Client: The target is an antibiotic biosynthesis monooxygenase from Streptosporangiaceae: MTVRVLLRYRGSEDEIGAAFHTISRKLQGTPGLLGSELWRDIGDSRAFVVSSEWTSREAFDTWERGPDHKATTQPLRPYHDSAGGRAFELVEVVAAYR

The starting antibody Fv, numbered sequentially along each chain, is: VH: EVKLVESEGGLVQPGSSMKFSCTASGFYFEYFDMAWVRQVPGKGLEWVANIEHYGSDTDYLDSLKSRFIISRDNAKNILYLQMSSLKSEDTATYYCARLNEAYYFDYWGQGTTLTVSS VL: DIVMTQSQKFMSTSVGDRVSVTCKASQNIKFLSAWYQQKPGQSPKALIYSTSNRLSGVPDRFTGSGSGTDFTLTINNVQSEDLAYFCQQYYDDKMTFGGGTKLEIK

In silico complex, binder last:
Amino acid sequence: MTVRVLLRYRGSEDEIGAAFHTISRKLQGTPGLLGSELWRDIGDSRAFVVSSEWTSREAFDTWERGPDHKATTQPLRPYHDSAGGRAFELVEVVAAYR
Amino acid sequence: EVKLVESEGGLVQPGSSMKFSCTASGFYFEYFDMAWVRQVPGKGLEWVANIEHYGSDTDYLDSLKSRFIISRDNAKNILYLQMSSLKSEDTATYYCARLNEAYYFDYWGQGTTLTVSS
Amino acid sequence: DIVMTQSQKFMSTSVGDRVSVTCKASQNIKFLSAWYQQKPGQSPKALIYSTSNRLSGVPDRFTGSGSGTDFTLTINNVQSEDLAYFCQQYYDDKMTFGGGTKLEIK
Repeated sequence: MTVRVLLRYRGSEDEIGAAFHTISRKLQGTPGLLGSELWRDIGDSRAFVVSSEWTSREAFDTWERGPDHKATTQPLRPYHDSAGGRAFELVEVVAAYR
Repeated sequence: EVKLVESEGGLVQPGSSMKFSCTASGFYFEYFDMAWVRQVPGKGLEWVANIEHYGSDTDYLDSLKSRFIISRDNAKNILYLQMSSLKSEDTATYYCARLNEAYYFDYWGQGTTLTVSS
Repeated sequence: DIVMTQSQKFMSTSVGDRVSVTCKASQNIKFLSAWYQQKPGQSPKALIYSTSNRLSGVPDRFTGSGSGTDFTLTINNVQSEDLAYFCQQYYDDKMTFGGGTKLEIK
């Protein structure tokens, strides 16, 4: 079952966007990564979500435990939004329509 | 509600060993890197160690590497600090802290006091 | 290793004042990782992260600013009680704190 990983950020769109593109270029070809998106909250222009889609929980866990994870994600880490009780959200897609 | 509760402190002699535990609740412990930070009486804060959320990657204050071991049990939601060859300089209040992804400590325990004295 | 210096250990002030607590890095950094408040007998509490972002529930009378090596926590409308403020940085897999600044309320 595919999974989604959601991380929340706060800051300027230009800086967060540049960081997202830098990270996304490094992530191309990552085993199990199906894609990623940067979402801007319509009601709050400084609030953002990065949504990544993975083929499985194991694919994501393998990448996150790998040696390059911290260095690859560093450009976005200063913008991490501290709201809520989770560092990220990890969800399984149980149904979808297209 | 996020809670971090350190085990009881104590008075020990130089050269002794001691282990602190920190019980976490109110969040998904296995998703967060954790840390120990200490505060010497009348002085500032000093970082001791970090541990990655999987438990496999650790970083230490260089002067403490040979004597202190950070570890975690994700099944029990417990963070540990094993301290050996204790010195009077290790006298401090020790805080369990949660490490935020932006590399700061967003939640702290109440602290537990270690006194190393002959 | 990076050194974080808070040159003023004590600052005298009065309730309602505006004060600036400073923190200087030993080399250029893009963001100061955090500012903490510590009240007597309590653990530290994060106020500001990544130079200027207030944490949820932190009053807007606290503002963070700075760049390069010089960073400032500005406190408007100082409240009662002796309070301590610490800066903190992550650099090269290590965490460092400033020495702290204590407000002495007259």

Consultant: Every structure and outcome here is a prediction, and none rests on a binding measurement.

Client: What do heavy Y28D and heavy F32L do in the first round?

Consultant: The pair ranks about level with the starting design, which remains the template. Both positions lie in CDR-H1. Heavy Y28 hydrogen-bonds to target R86 and rests against it, whereas the aspartate forms a salt bridge there. Heavy F32 lies against target R86 and A87, but the smaller leucine only grazes that loop. Heavy N100 also gains a hydrogen bond to target S82. The new polar contacts may offset the lost packing.

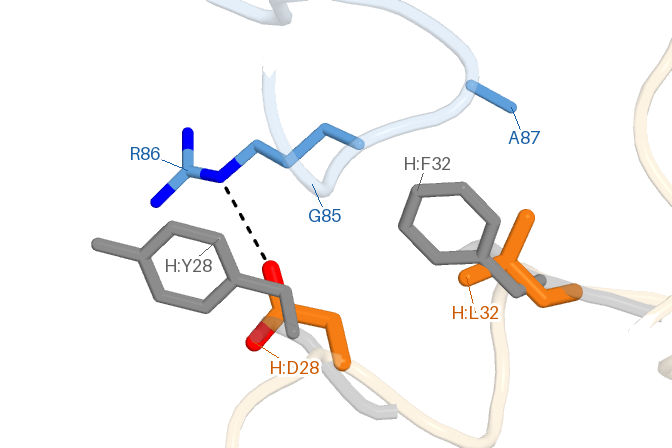
Heavy Y28D and F32L beside target G85, R86 and A87, with old side chains gray, new ones orange and target residues blue. These views use one predicted model apiece and draw its polar contacts as dashes; the discussion ignores those that don't recur across predictions.

Client: How about heavy E101L with light N53R?

Consultant: That is a large predicted gain, and it becomes the template. In CDR-H3, leucine gives up the glutamate's salt bridge to target R77 but keeps the backbone hydrogen bond to it, along with the packing against target H80 and A87. A nonpolar side chain may suit that spot because it costs less to remove from water than a charge does.

In CDR-L2, light N53 only brushes target P78, while the arginine reaches the backbone of target R10 with a hydrogen bond, though it approaches the similarly positive target R46. This round cannot divide the credit.

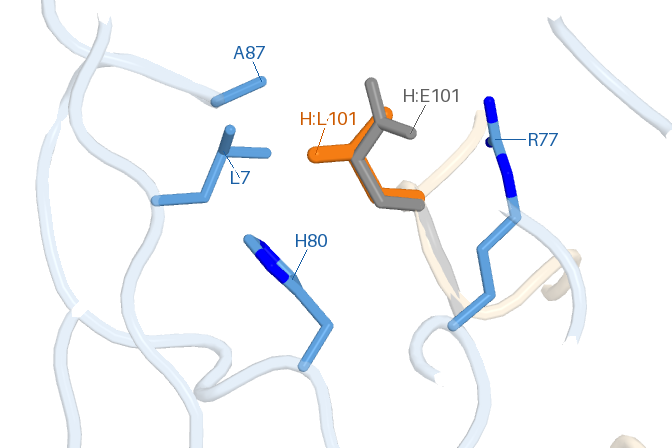
Heavy E101L among target L7, R77, H80 and A87.

Client: And heavy Y31I together with light K30F?

Consultant: They are expected to hurt badly, so the template stays. Heavy Y31, in CDR-H1, lies against target R86 and F88, and light K30, in CDR-L1, skims target Y79. The mutant has no reliable modelled position on the target, so its contacts cannot be read. Isoleucine may be a poor substitute for a flat ring there, but either mutation could be responsible.

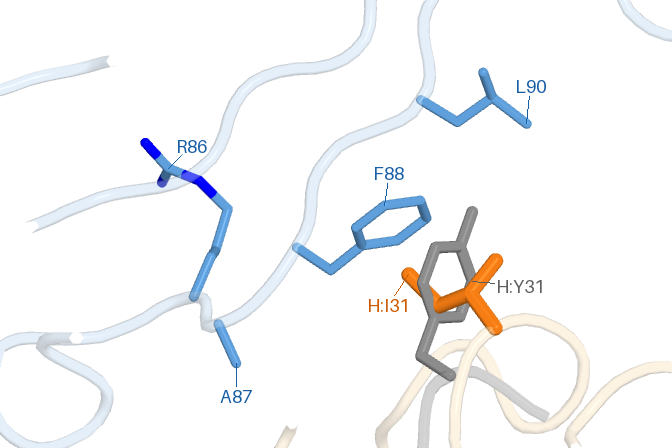
Heavy Y31I near target R86, A87, F88 and L90.

Client: What happens with heavy L101K and heavy A102G?

Consultant: This design ranks far lower and is dropped. In the template, heavy L101 sits against target H80 and A87, while its neighbor A102 lightly touches target R77 and H80. Again, the mutant's placement is too uncertain to interpret. Lysine would bring a positive charge near target R77, and glycine could loosen CDR-H3, but both explanations are inferences.

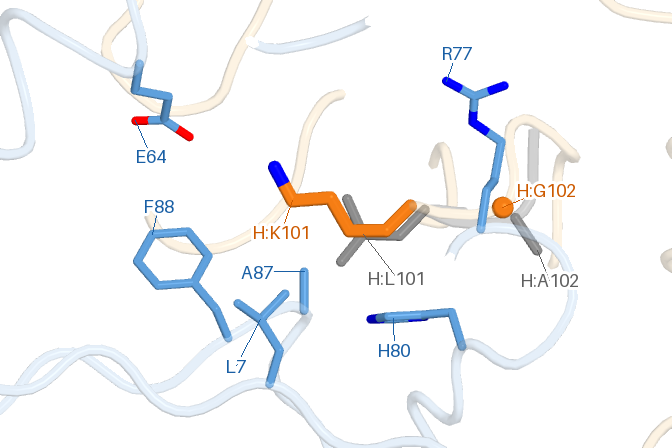
Heavy L101K and A102G with target L7, E64, R77, H80, A87 and F88.

Client: What about heavy L101D alone?

Consultant: It is predicted to weaken binding sharply, and leucine stays. Aspartate keeps the backbone hydrogen bond to target R77, adds a salt bridge to it and still meets target H80, but it loses the packing against target A87. The earlier glutamate had that salt bridge too, also in a much lower-ranked design. Nonpolar bulk here seems to be worth more than pairing with the arginine.

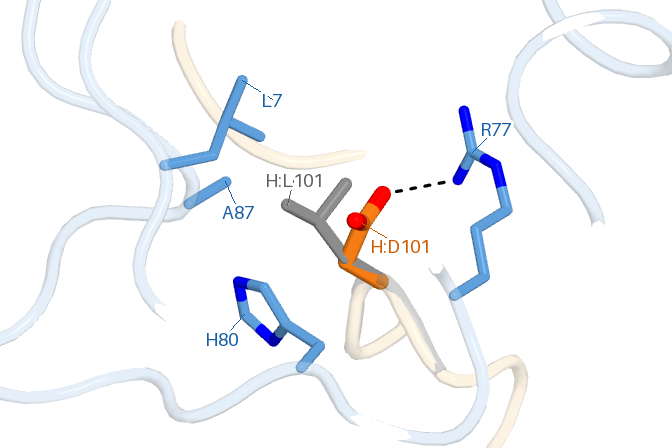
Heavy L101D beside target L7, R77, H80 and A87.

Client: How does heavy N100D fare?

Consultant: It is expected to be a stronger binder and becomes the template. In the previous template, this CDR-H3 asparagine makes only glancing contact with target H80 and S82. Aspartate, almost the same size, hydrogen-bonds to H80. Its carboxylate is a good acceptor for a histidine NH, which plausibly explains the gain.

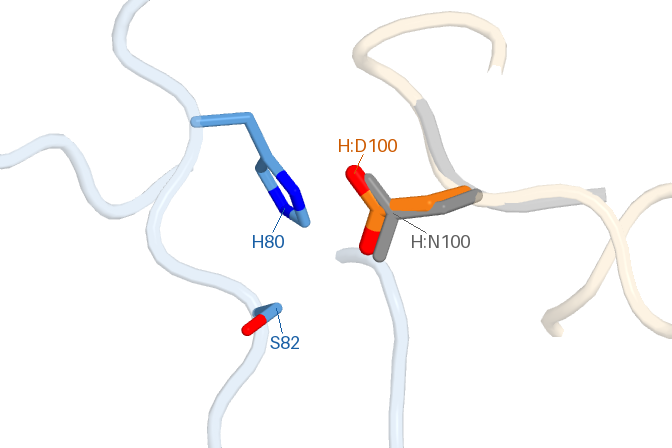
Heavy N100D next to target H80 and S82.

Client: What does light K30G do?

Consultant: It brings a predicted loss, so lysine is kept. The lysine only skims target Y79, and glycine makes no lasting contact. Elsewhere, light L32 settles against target P78, while heavy D57 loses its salt bridge to target K70. So light a touch hardly explains the loss; glycine may instead alter CDR-L1 and shift how the antibody sits.

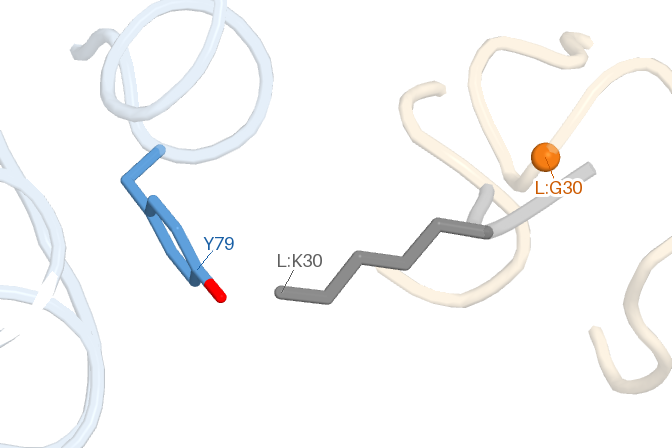
Light K30G near target Y79.

Client: And heavy Y28S?

Consultant: No real change is predicted, and the template keeps its tyrosine. That residue lies against target G85 and R86, with a backbone-to-backbone hydrogen bond to G85, whereas serine hardly reaches either. Together with the earlier aspartate, this suggests that heavy position 28 contributes little despite its contacts.

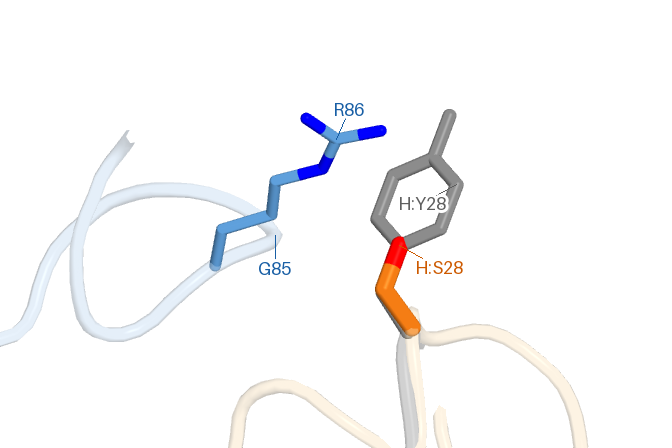
Heavy Y28S beside target G85 and R86.

Client: Suppose heavy F32E is combined with light R53N?

Consultant: The combination ranks lower and is set aside. Heavy F32 spans target G85, R86 and A87, while glutamate concentrates on A87, touching it and hydrogen-bonding to its backbone. Going back to light N53 gives up the hydrogen bond to target R10 and the packing against target Y79, though it removes the charge near target R46. The heavy Y28 bond to target G85 and a heavy E52 salt bridge to target K70 also disappear. Neither mutation can be singled out.

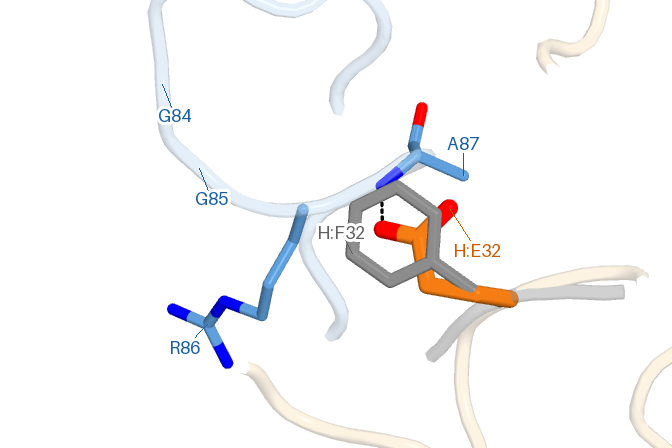
Heavy F32E along target G84, G85, R86 and A87.

Client: What comes of heavy Y103F with light Y49W?

Consultant: This is expected to be a much weaker binder, so neither is carried forward. In CDR-H3, phenylalanine keeps the tyrosine's packing against target R77 and also touches target K70. Light Y49, a framework residue, hydrogen-bonds to the backbone of target H80. The bulkier tryptophan loses that bond and leans on target P78 and Y79 instead. Heavy E52 also ends up near target E64, another negative charge. The lost hydrogen bond is a plausible cause, though the mutations are not separated here.

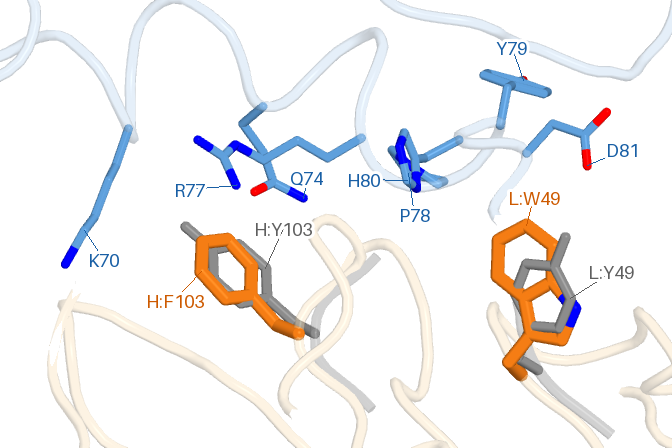
Light Y49W and heavy Y103F with target K70, Q74, R77, P78, Y79, H80 and D81.

Client: How about heavy F32E with heavy Y54N?

Consultant: Together they are predicted to strengthen binding, and this is the new template. Glutamate again trades the phenylalanine's broad packing for a hydrogen bond to the backbone of target A87. In CDR-H2, heavy Y54 rests on the helical target residues E64 and R65; asparagine keeps the R65 contact and hydrogen-bonds to E64.

Nearby, heavy E52 exchanges its salt bridge to target K70 for a hydrogen bond to target H69, and heavy S56 meets target R65, while heavy Y28 loses its bond to target G85. The smaller asparagine may let CDR-H2 settle closer. Since F32E appears in both a gain and a loss, its own effect is unresolved.

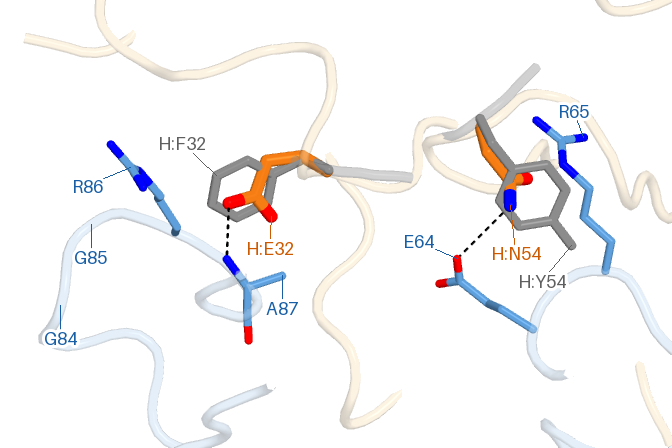
Heavy F32E and Y54N with target E64, R65, G84, G85, R86 and A87.

Client: What about heavy L101G with light R53N?

Consultant: The result is a large predicted loss, and the template stands. Glycine has no side chain to lay against target H80 and A87, and the backbone hydrogen bond to target R77 goes too. Light N53 loses the arginine's hold on target R10, and heavy Y103 loses a hydrogen bond to target R77. A new bond from heavy D100 to target S82 apparently cannot compensate. This fits a need for bulk at heavy 101, although two positions change.

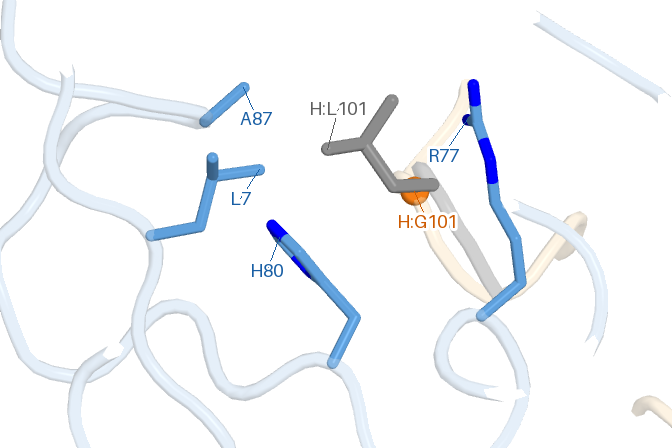
Heavy L101G among target L7, R77, H80 and A87.

Client: And heavy Y103F by itself?

Consultant: Its rank is essentially unchanged, so tyrosine stays. Removing the hydroxyl costs the hydrogen bond to target R77, but the ring still lies against that arginine, so the hydroxyl seems dispensable. This points toward light Y49W as the trouble in the earlier pairing, although the template has since changed.

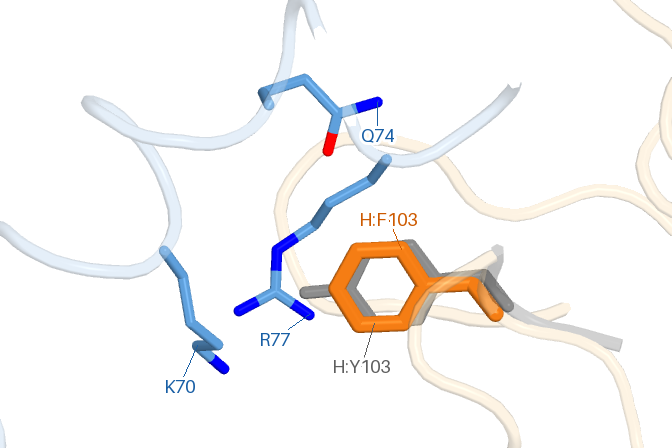
Heavy Y103F near target K70, Q74 and R77.

Client: What do heavy D59E and heavy A102T do?

Consultant: They are expected to hurt considerably and are not kept. Heavy D59, in CDR-H2, forms a salt bridge with target K70, which the longer glutamate fails to hold despite having the same charge. Heavy A102 fits against target P78, while threonine meets target H80 instead.

Heavy D100 switches its hydrogen bond from target H80 to S82, and the bonds from heavy L101 to target R77 and from light Y49 to target H80 vanish. The branched threonine may push CDR-H3 out of place, but the lost salt bridge could matter too.

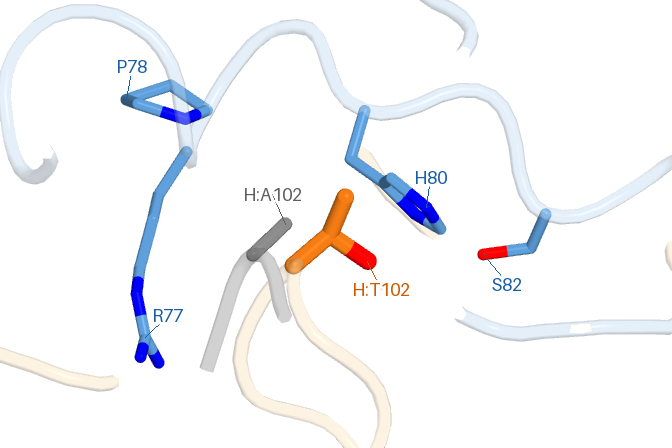
Heavy A102T beside target R77, P78, H80 and S82.

Client: What does light R53N do alone?

Consultant: It is predicted to be about neutral, and the template keeps arginine. Asparagine loses the hydrogen bond and packing at target R10, and heavy L101 loses its backbone bond to target R77. Relief from repulsion by target R46 may balance that. This result makes heavy L101G the likely cause of the large loss when the two are paired. It also suggests, across different templates, that heavy E101L supplies most of the early gain.

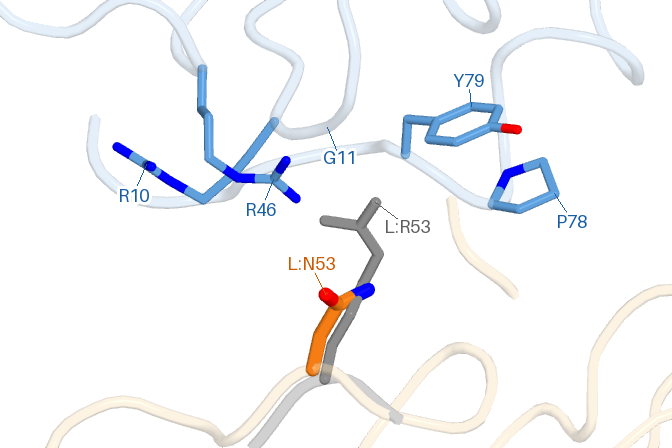
Light R53N with target R10, G11, R46, P78 and Y79.

Client: Which design comes out best overall?

Consultant: The template from round eleven, carrying heavy F32E, Y54N, N100D and E101L with light N53R. It ranks far higher than the start, and its interface is modelled with confidence.

Its sequence is: VH: EVKLVESEGGLVQPGSSMKFSCTASGFYFEYEDMAWVRQVPGKGLEWVANIEHNGSDTDYLDSLKSRFIISRDNAKNILYLQMSSLKSEDTATYYCARLDLAYYFDYWGQGTTLTVSS VL: DIVMTQSQKFMSTSVGDRVSVTCKASQNIKFLSAWYQQKPGQSPKALIYSTSRRLSGVPDRFTGSGSGTDFTLTINNVQSEDLAYFCQQYYDDKMTFGGGTKLEIK

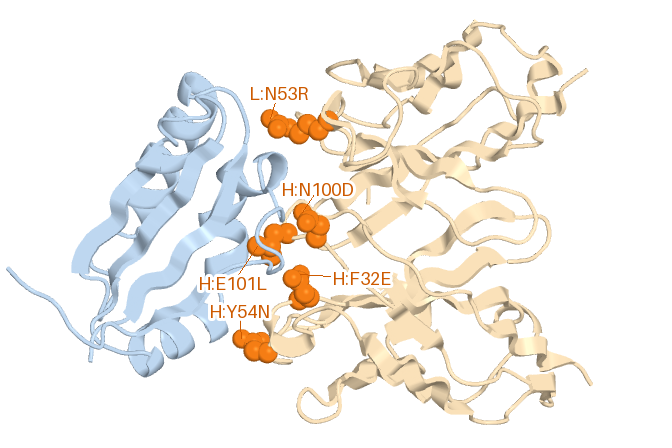
The final complex, with the target pale blue, the binder pale orange and side chains that differ from the start as orange spheres.

Client: So what does this target want from a binder?

Consultant: The predictions favor a CDR-H3 fitted closely to target R77, P78, H80 and A87. The best evidence is for leucine's nonpolar bulk at heavy 101 and an aspartate at heavy 100 to hydrogen-bond with target H80. Less directly, they support a small alanine at heavy 102 and a tyrosine at light 49 that reaches the H80 backbone.

Around that core, the best design sets heavy Y31 against target R86 and F88, heavy E32 at the A87 backbone, heavy N54 at target E64, and heavy D57 and D59 at target K70, though none is varied alone. Heavy 28 and light 53 look tolerant, and heavy 103 accepts either tyrosine or phenylalanine.

The predictions argue against charge or glycine at heavy 101 and glycine at light 30. Heavy Y31I, D59E, A102G and A102T, and light K30F and Y49W, also call for caution, since each appears only in a pair with a large predicted loss.